Mutations in a minibinder for Daphnia Centromere protein X

The target was Centromere protein X from Daphnia.

Target sequence: MDSYEDIFERKKSAVKFKEGLIHELMKMYTTNHKTKIGNEAVTAVNEIMLKFLNEVVWRAMNQAHNEGLNNVNLDNIEKILPQLLLDFA

Starting binder sequence: SNKFKFSKEAIRALTKLVLILIIGALSSEGKGIKFPFEDEDEDEEEEELLEELADDLKSALDVIPDAKPFPGDLADSIPKLLKSIFNID

The two are predicted to dock like this:
């Protein structure tokens, strides 16, 4: 029987952005188009994006819940954004 | 029942936030996040990639609310990864 931590890791790994897409986005915003973007960098950015998205989503859902809402609207994200930026600065 | 629905504007805002991480990862200077929710600054190629990113984000949003928050991951892992990639102390 898989441990509780193993179940968490499986669910986390099932939520991924396409690495080809991340590679293209990184290439689009690289100021030096001769710069090579290695696979390790793409994978690291993917992990950061997923962990960041998870944090933002849960903060937004909590904020919406505190207002008695069942939906996350733009206003909910705007309200959590200042503290989010301070926490990651 | 326990699932929040995300408005299109919320999804676009989340997509732009994730894009800012990609840009920050490419910048060796680790510039601060500016996040006005402004429309119409994207060219057609950028818009196509951002729509694809939003589609991947929608798929993640279907999974994240069903997964339990990861204990410790939010407090430890994201700031450490950002510091490692952006050279921020």
């Amino acid at each position: 029987m898989d441990s509780y931590e193993d179940i968490f890791e499986r669910k986390k790994s099932a939520v991924k952005f396409k690495e080809g897409l991340i590679h293209e986005l990184m290439k689009m915003y690289t100021t030096n188009h001769k710069t090579k973007i290695g696979n390790e960098a793409v994978t690291a950015v993917n992990e950061i994006m997923l962990k960041f998205l998870n944090e933002v989503v849960w903060r937004a859902m909590n904020q919406a819940h505190n207002e008695g809402l069942n939906n996350v609207n733009l206003d909910n994200i705007e309200k959590i954004l200042p503290q989010l930026l301070l926490d990651f600065a | 029942s326990n699932k929040f629905k995300f408005s299109k504007e919320a999804i676009r805002a989340l997509t732009k936030l994730v894009l800012i991480l990609i840009i920050g990862a490419l910048s060796s200077e680790g510039k601060g996040i500016k996040f006005p929710f402004e429309d119409e600054d994207e060219d057609e190629e950028e818009e196509e990639l951002l729509e694809e990113l939003a589609d991947d984000l929608k798929s993640a949003l279907d999974v994240i609310p069903d997964a339990k928050p990861f204990p410790g991951d939010l407090a430890d892992s994201i700031p450490k990864l950002l510091k490692s990639i952006f050279n921020i102390d």

All structures here were modelled, so every effect on binding is a prediction rather than a measurement.

The first variant, S59E, replaced a serine in the binder's second helix that had no lasting contact with the target. The modelled interaction was essentially unchanged. The glutamate only grazed target V15, probably too peripheral a contact to matter, and the starting design remained the parent sequence.

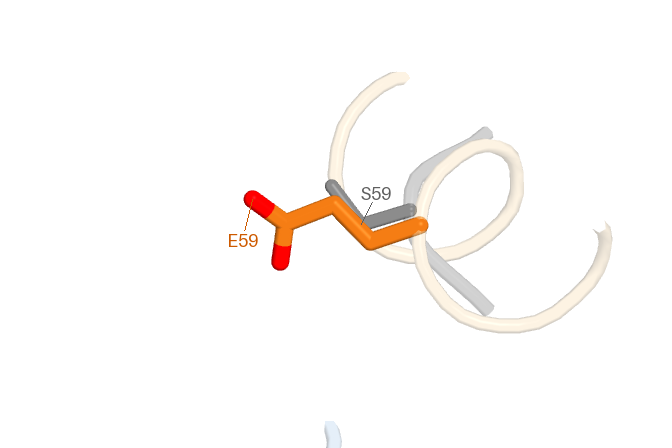
S59E, with the old side chain in gray and the new in orange; target residues, blue in these close-ups, are too distant to appear here. Each close-up shows one of several predicted models, with close polar atoms joined by dashes; the text counts only contacts that most of the models share.

V18P altered a first-helix valine that rested against target M49. This variant underperformed in silico and was dropped. It had no reliable bound pose, perhaps because proline, lacking a backbone NH, disrupted the helix.

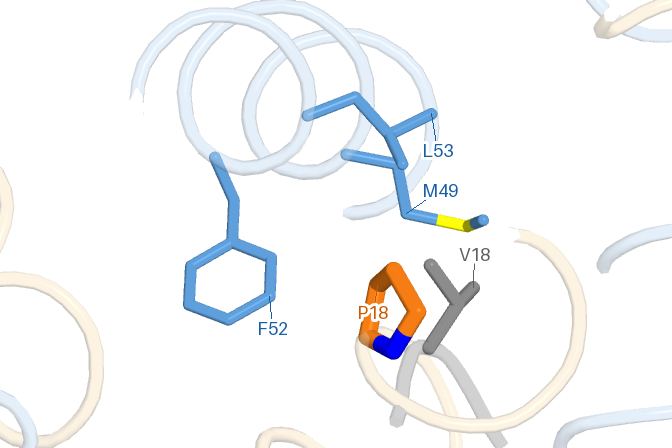
V18P with target M49, F52 and L53.

F70Y added a hydroxyl to a loop phenylalanine that brushed target N54. By the model, binding was about as likely as before. The tyrosine packed against N54 to no evident benefit and was not kept.

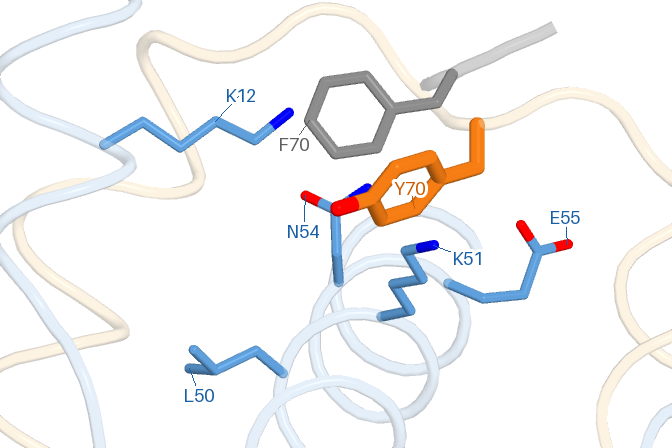
F70Y with target L50, K51, N54 and E55.

F4Y/A60I changed a loop phenylalanine lying against target M61, A64, H65 and N70 to V72, and a second-helix alanine that scarcely reached target V15 and L53. The modelled interaction got stronger, and this became the parent sequence. Y4 occupied much the same site, while I60 met target V15, K16, F17, L50 and L53. The larger aliphatic side chain plausibly filled vacant space, although neither mutation was tested alone.

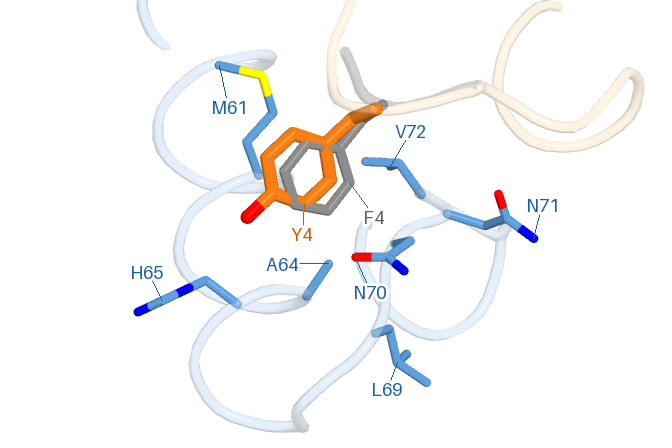
F4Y with target M61, A64, H65 and V72.

V18W/I88M combined a change at the valine, now against target M49, F52 and L53, with one at a loop residue away from the interface. The variant was far less likely to bind, by the model, and was discarded. No convincing pose emerged. Tryptophan may have been too bulky for the site, though I88M could have contributed.

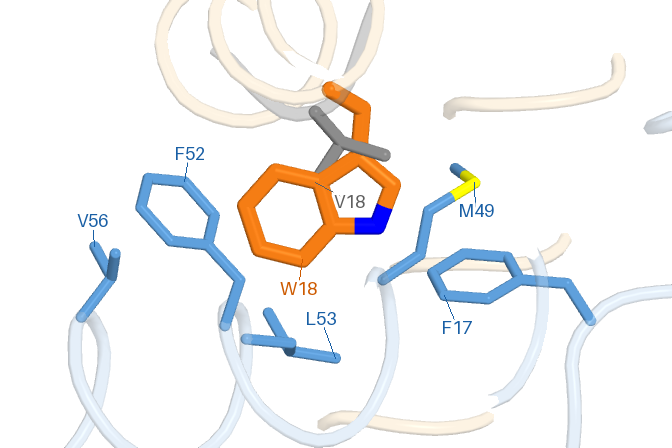
V18W with target F17, M49, F52 and L53.

A75K replaced a third-helix alanine without a steady target partner. Performance in silico stayed level, so the parent sequence stood. The lysine reached target D87, but the salt bridge from binder D56 to target K18 disappeared, possibly offsetting any gain.

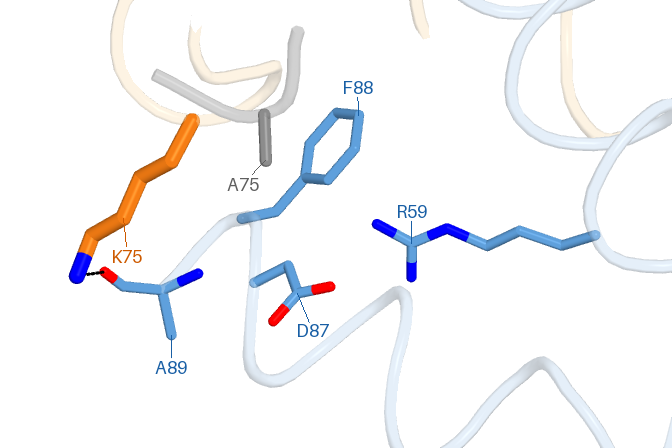
A75K with target R59, D87 and F88.

In E52M/F70T, the original binder residues touched target L21 and N54, respectively. The modelled interaction held steady, and neither mutation was retained. M52 still lay against L21, while T70 lost N54, suggesting that the latter contact was dispensable.

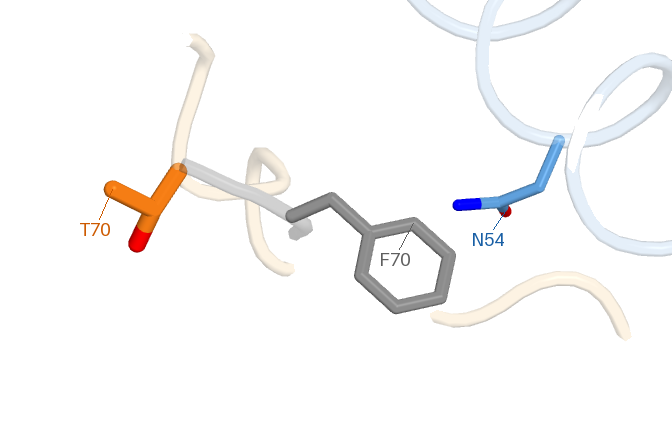
F70T with target N54.

F6M/E52L/D89Q altered a loop phenylalanine contacting target V57, M61 and V72, the glutamate beside target L21, and the binder's noncontacting terminal residue. The modelled interaction got weaker, and the variant was set aside. L52 kept its partner and Q89 found none, but M6 lost target M61, and binder K5 lost a backbone hydrogen bond to target N70. The aromatic ring may have braced this loop better than flexible methionine, though its effect was not isolated.

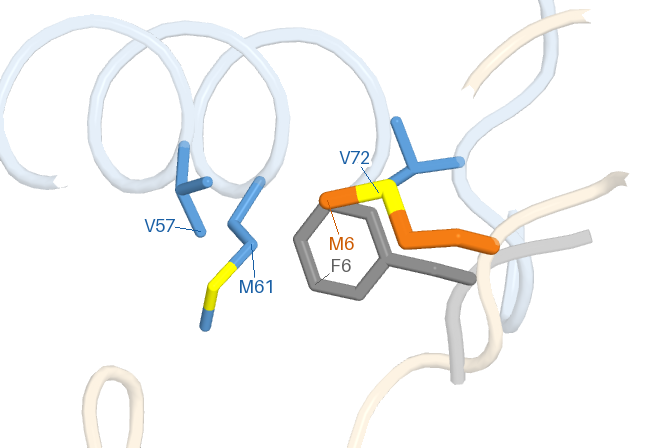
F6M with target V57, M61 and V72.

I33V shortened a loop residue that had no stable target contact. It outperformed the parent sequence in silico and replaced it. The valine only skimmed target Y29 to T31, but its binder neighbors G32 and K34 gained backbone hydrogen bonds to target T31 and Y29, respectively. The smaller side chain probably let the loop settle against the target.

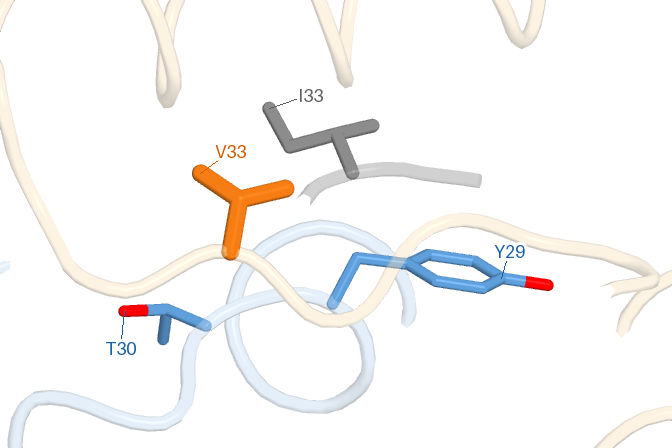
I33V with target Y29 and T30.

I85F/D89N changed a third-helix isoleucine in faint contact with target A44, along with the terminal aspartate. The model rated binding about equally likely, and the variant was not adopted. F85 packed on A44 while N89 stayed unengaged, so extra bulk here appeared to offer little.

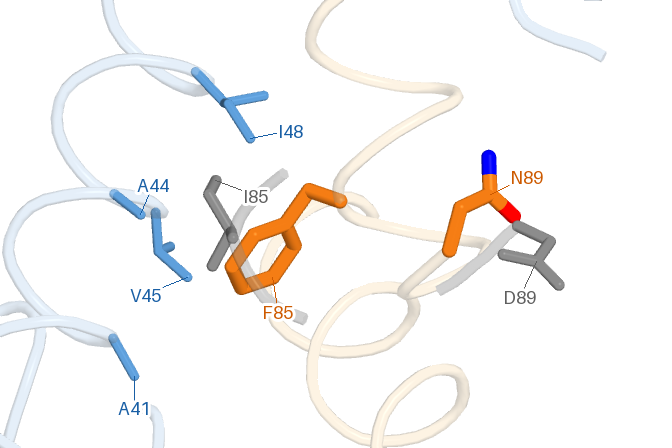
I85F/D89N with target A41, A44, V45 and I48.

Y4F/L74S removed the hydroxyl from a tyrosine hydrogen-bonded to target H65 and shortened a third-helix leucine touching target K51. In silico, it matched the parent sequence, which was retained. F4 still filled the site around target M61 and V72, and S74 lost contact. Either ring seemed adequate at position 4, hinting that A60I had supplied the earlier gain.

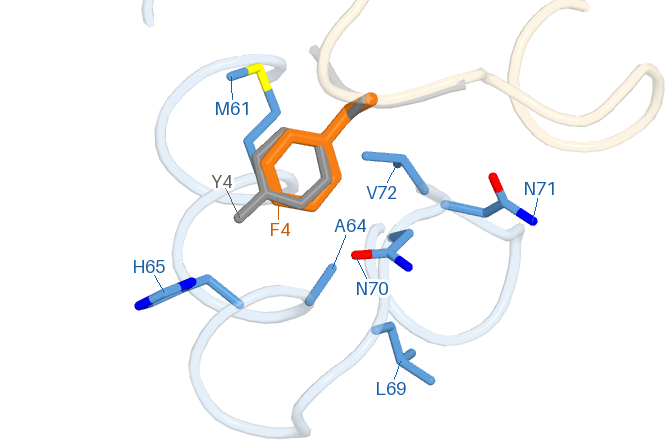
Y4F with target M61, A64, H65 and V72.

L14E/E45D replaced a first-helix leucine lying against target L53, V56 and I77, and a second-helix glutamate touching target M28. This variant underperformed severely in silico and was abandoned. The model found no dependable pose. The cost of burying a carboxylate among hydrocarbon side chains was the likeliest cause, although E45D was not tested separately.

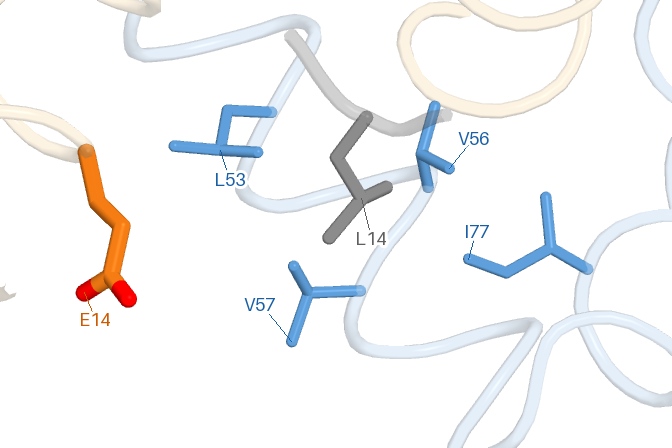
L14E with target L53, V56, V57 and I77.

L26F/L57F/F70Y changed binder leucines contacting target M26, Y29 and T30 (position 26) and target L53 (position 57), plus the now unengaged F70. Binding became much less likely, by the model, and the parent sequence stayed. F57 added target V57 and Y70 remained free, but F26 barely reached M26, and binder L14 and L21 lost target L53 and M49, respectively. Since F70Y had been neutral earlier, the new rings at 26 and 57 may have pried the helices away.

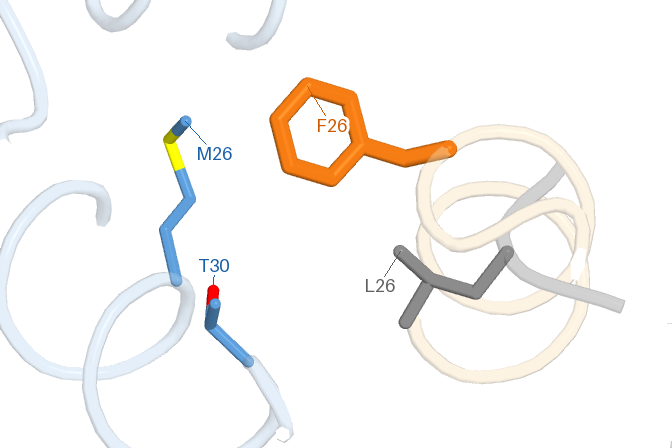
L26F with target M26 and T30.

L53G removed a second-helix side chain that packed against target F17, L21 and L25. The modelled interaction weakened, and the mutation was rejected. Glycine made no steady contact, the pose shifted, and binder L14 and V18 both lost target L53. The leucine had probably fitted this hydrophobic patch closely and helped position the binder.

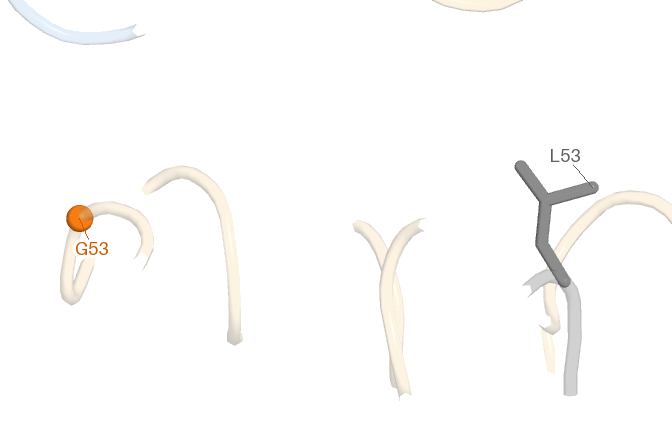
L53G, with no target residue near enough to be drawn.

L14I/V18L/A75K revisited the leucine against target L53, V56 and I77, the valine against target M49, F52 and L53, and the noncontacting alanine. By the model, the variant was more likely to bind, and it became the parent sequence. I14 and L18 both gave up target L53, but L18 gained target F17, and K75 reached target D87. As A75K alone had been neutral in an earlier parent sequence, modest aliphatic repacking was the more plausible explanation.

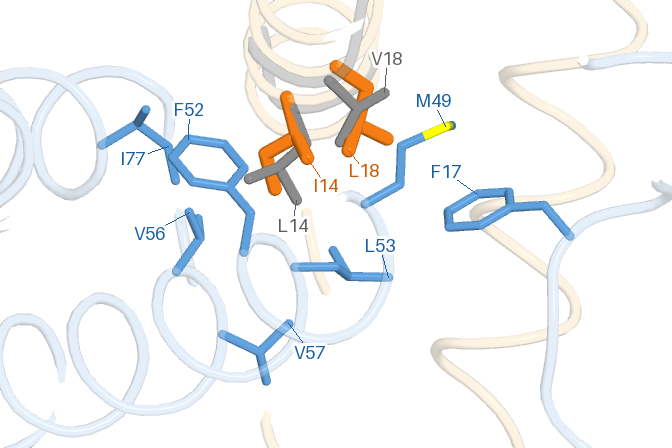
L14I/V18L with target F17, M49, F52, V56 and I77.

L19V/L81A shortened leucines in the first and third helices, which touched target Y29 and I48, respectively. The pair outperformed the parent sequence in silico and was carried forward. V19 kept Y29, while binder A81, L82 and I85 all ended up out of contact. These losses did not explain the gain, but suggested that third-helix packing was expendable.

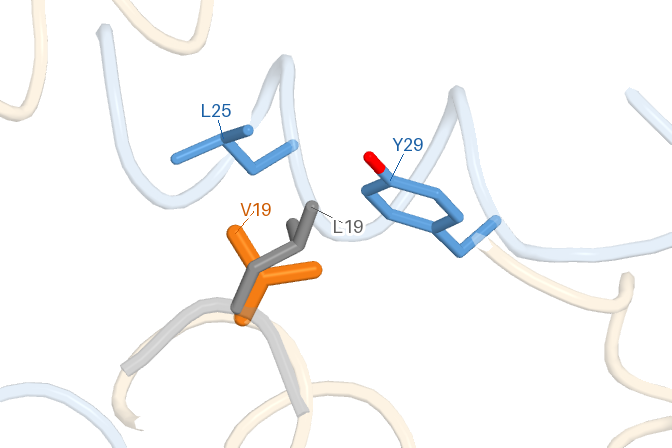
L19V with target L25 and Y29.

K31F/L74T replaced a loop lysine touching target T35 and a leucine that no longer met the target. The modelled interaction barely moved, and neither mutation was kept. F31 added target T30 while T74 remained free, and the extra packing was apparently too superficial to help.

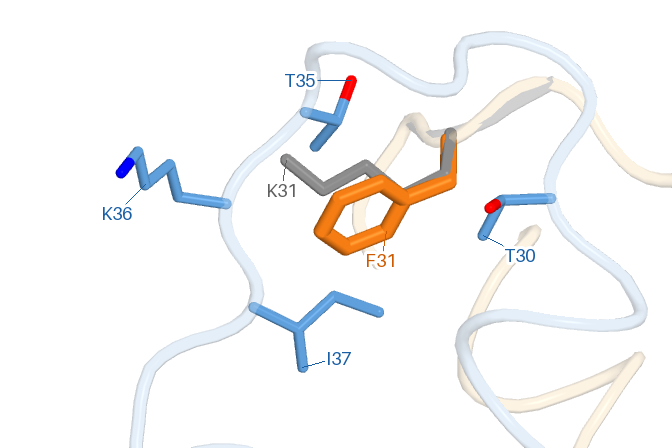
K31F with target T30, T35, K36 and I37.

E46W/L53F/D73W altered a glutamate that touched target M28 and hydrogen-bonded to target Y29, the leucine against target F17, L21 and L25, and a noncontacting aspartate. The modelled interaction got much weaker, and the variant was discarded. W46 traded Y29 for target L25, F53 additionally reached target I22 and M49, and W73 touched nothing. Crowding and the lost hydrogen bond may have outweighed the new contacts, but no single mutation could be blamed.

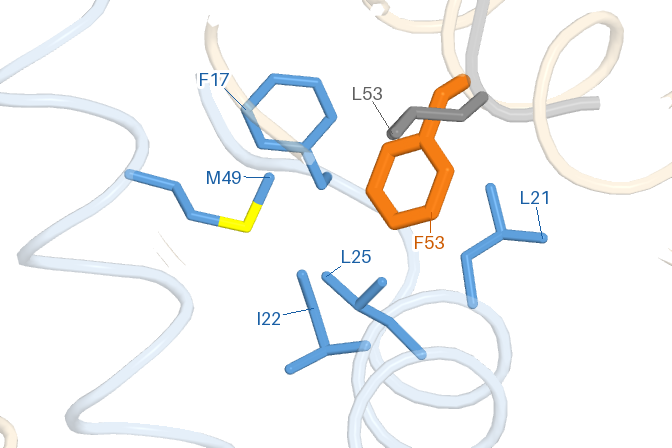
L53F with target F17, L21, I22, L25 and M49.

The best design was therefore the L19V/L81A variant, carrying F4Y/L14I/V18L/L19V/I33V/A60I/A75K/L81A in all. It far outperformed the starting design in silico and had a confidently predicted interface.

Final binder sequence: SNKYKFSKEAIRAITKLLVILIIGALSSEGKGVKFPFEDEDEDEEEEELLEELADDLKSILDVIPDAKPFPGDLKDSIPKALKSIFNID

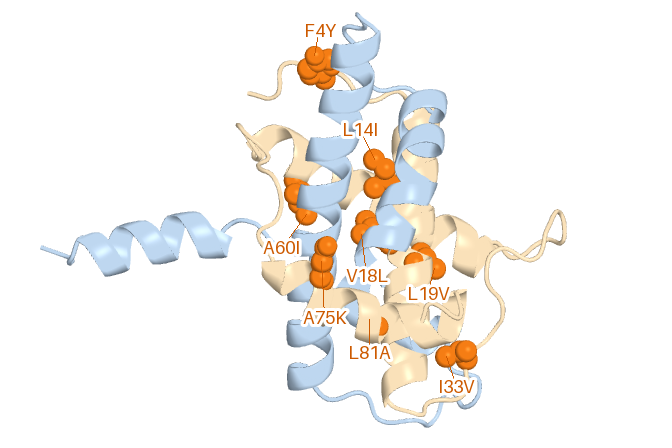
The final complex, with the target in pale blue, the binder in pale orange and mutated side chains as orange spheres.

The predictions favor medium-sized aliphatic side chains at the center of this interface. In the binder's first helix, I14, L17, L18, L21, I22 and L26 covered the target's hydrophobic surface from L25 and M26 through M49, F52 and V56 to I77 and L81. In the second helix, binder L53, L57 and I60 covered target F17, L21, L25 and L53.

Around this center, the model favored aromatic rings at binder positions 4 and 6 near target M61 and V72, and valine at 33. The best design also made backbone hydrogen bonds from binder K5 and S7 to target V72 and from binder G32 and K34 to target T31 and Y29, with binder E46 hydrogen-bonded to target Y29.

The predictions argue against proline at binder position 18 and glycine at 53. Less certainly, because the mutations came in groups, they disfavor charge at 14 and large aromatic residues at 18, 26, 46, 53 and 57. Added peripheral contacts at 31, 70, 75 and 85 brought little predicted benefit.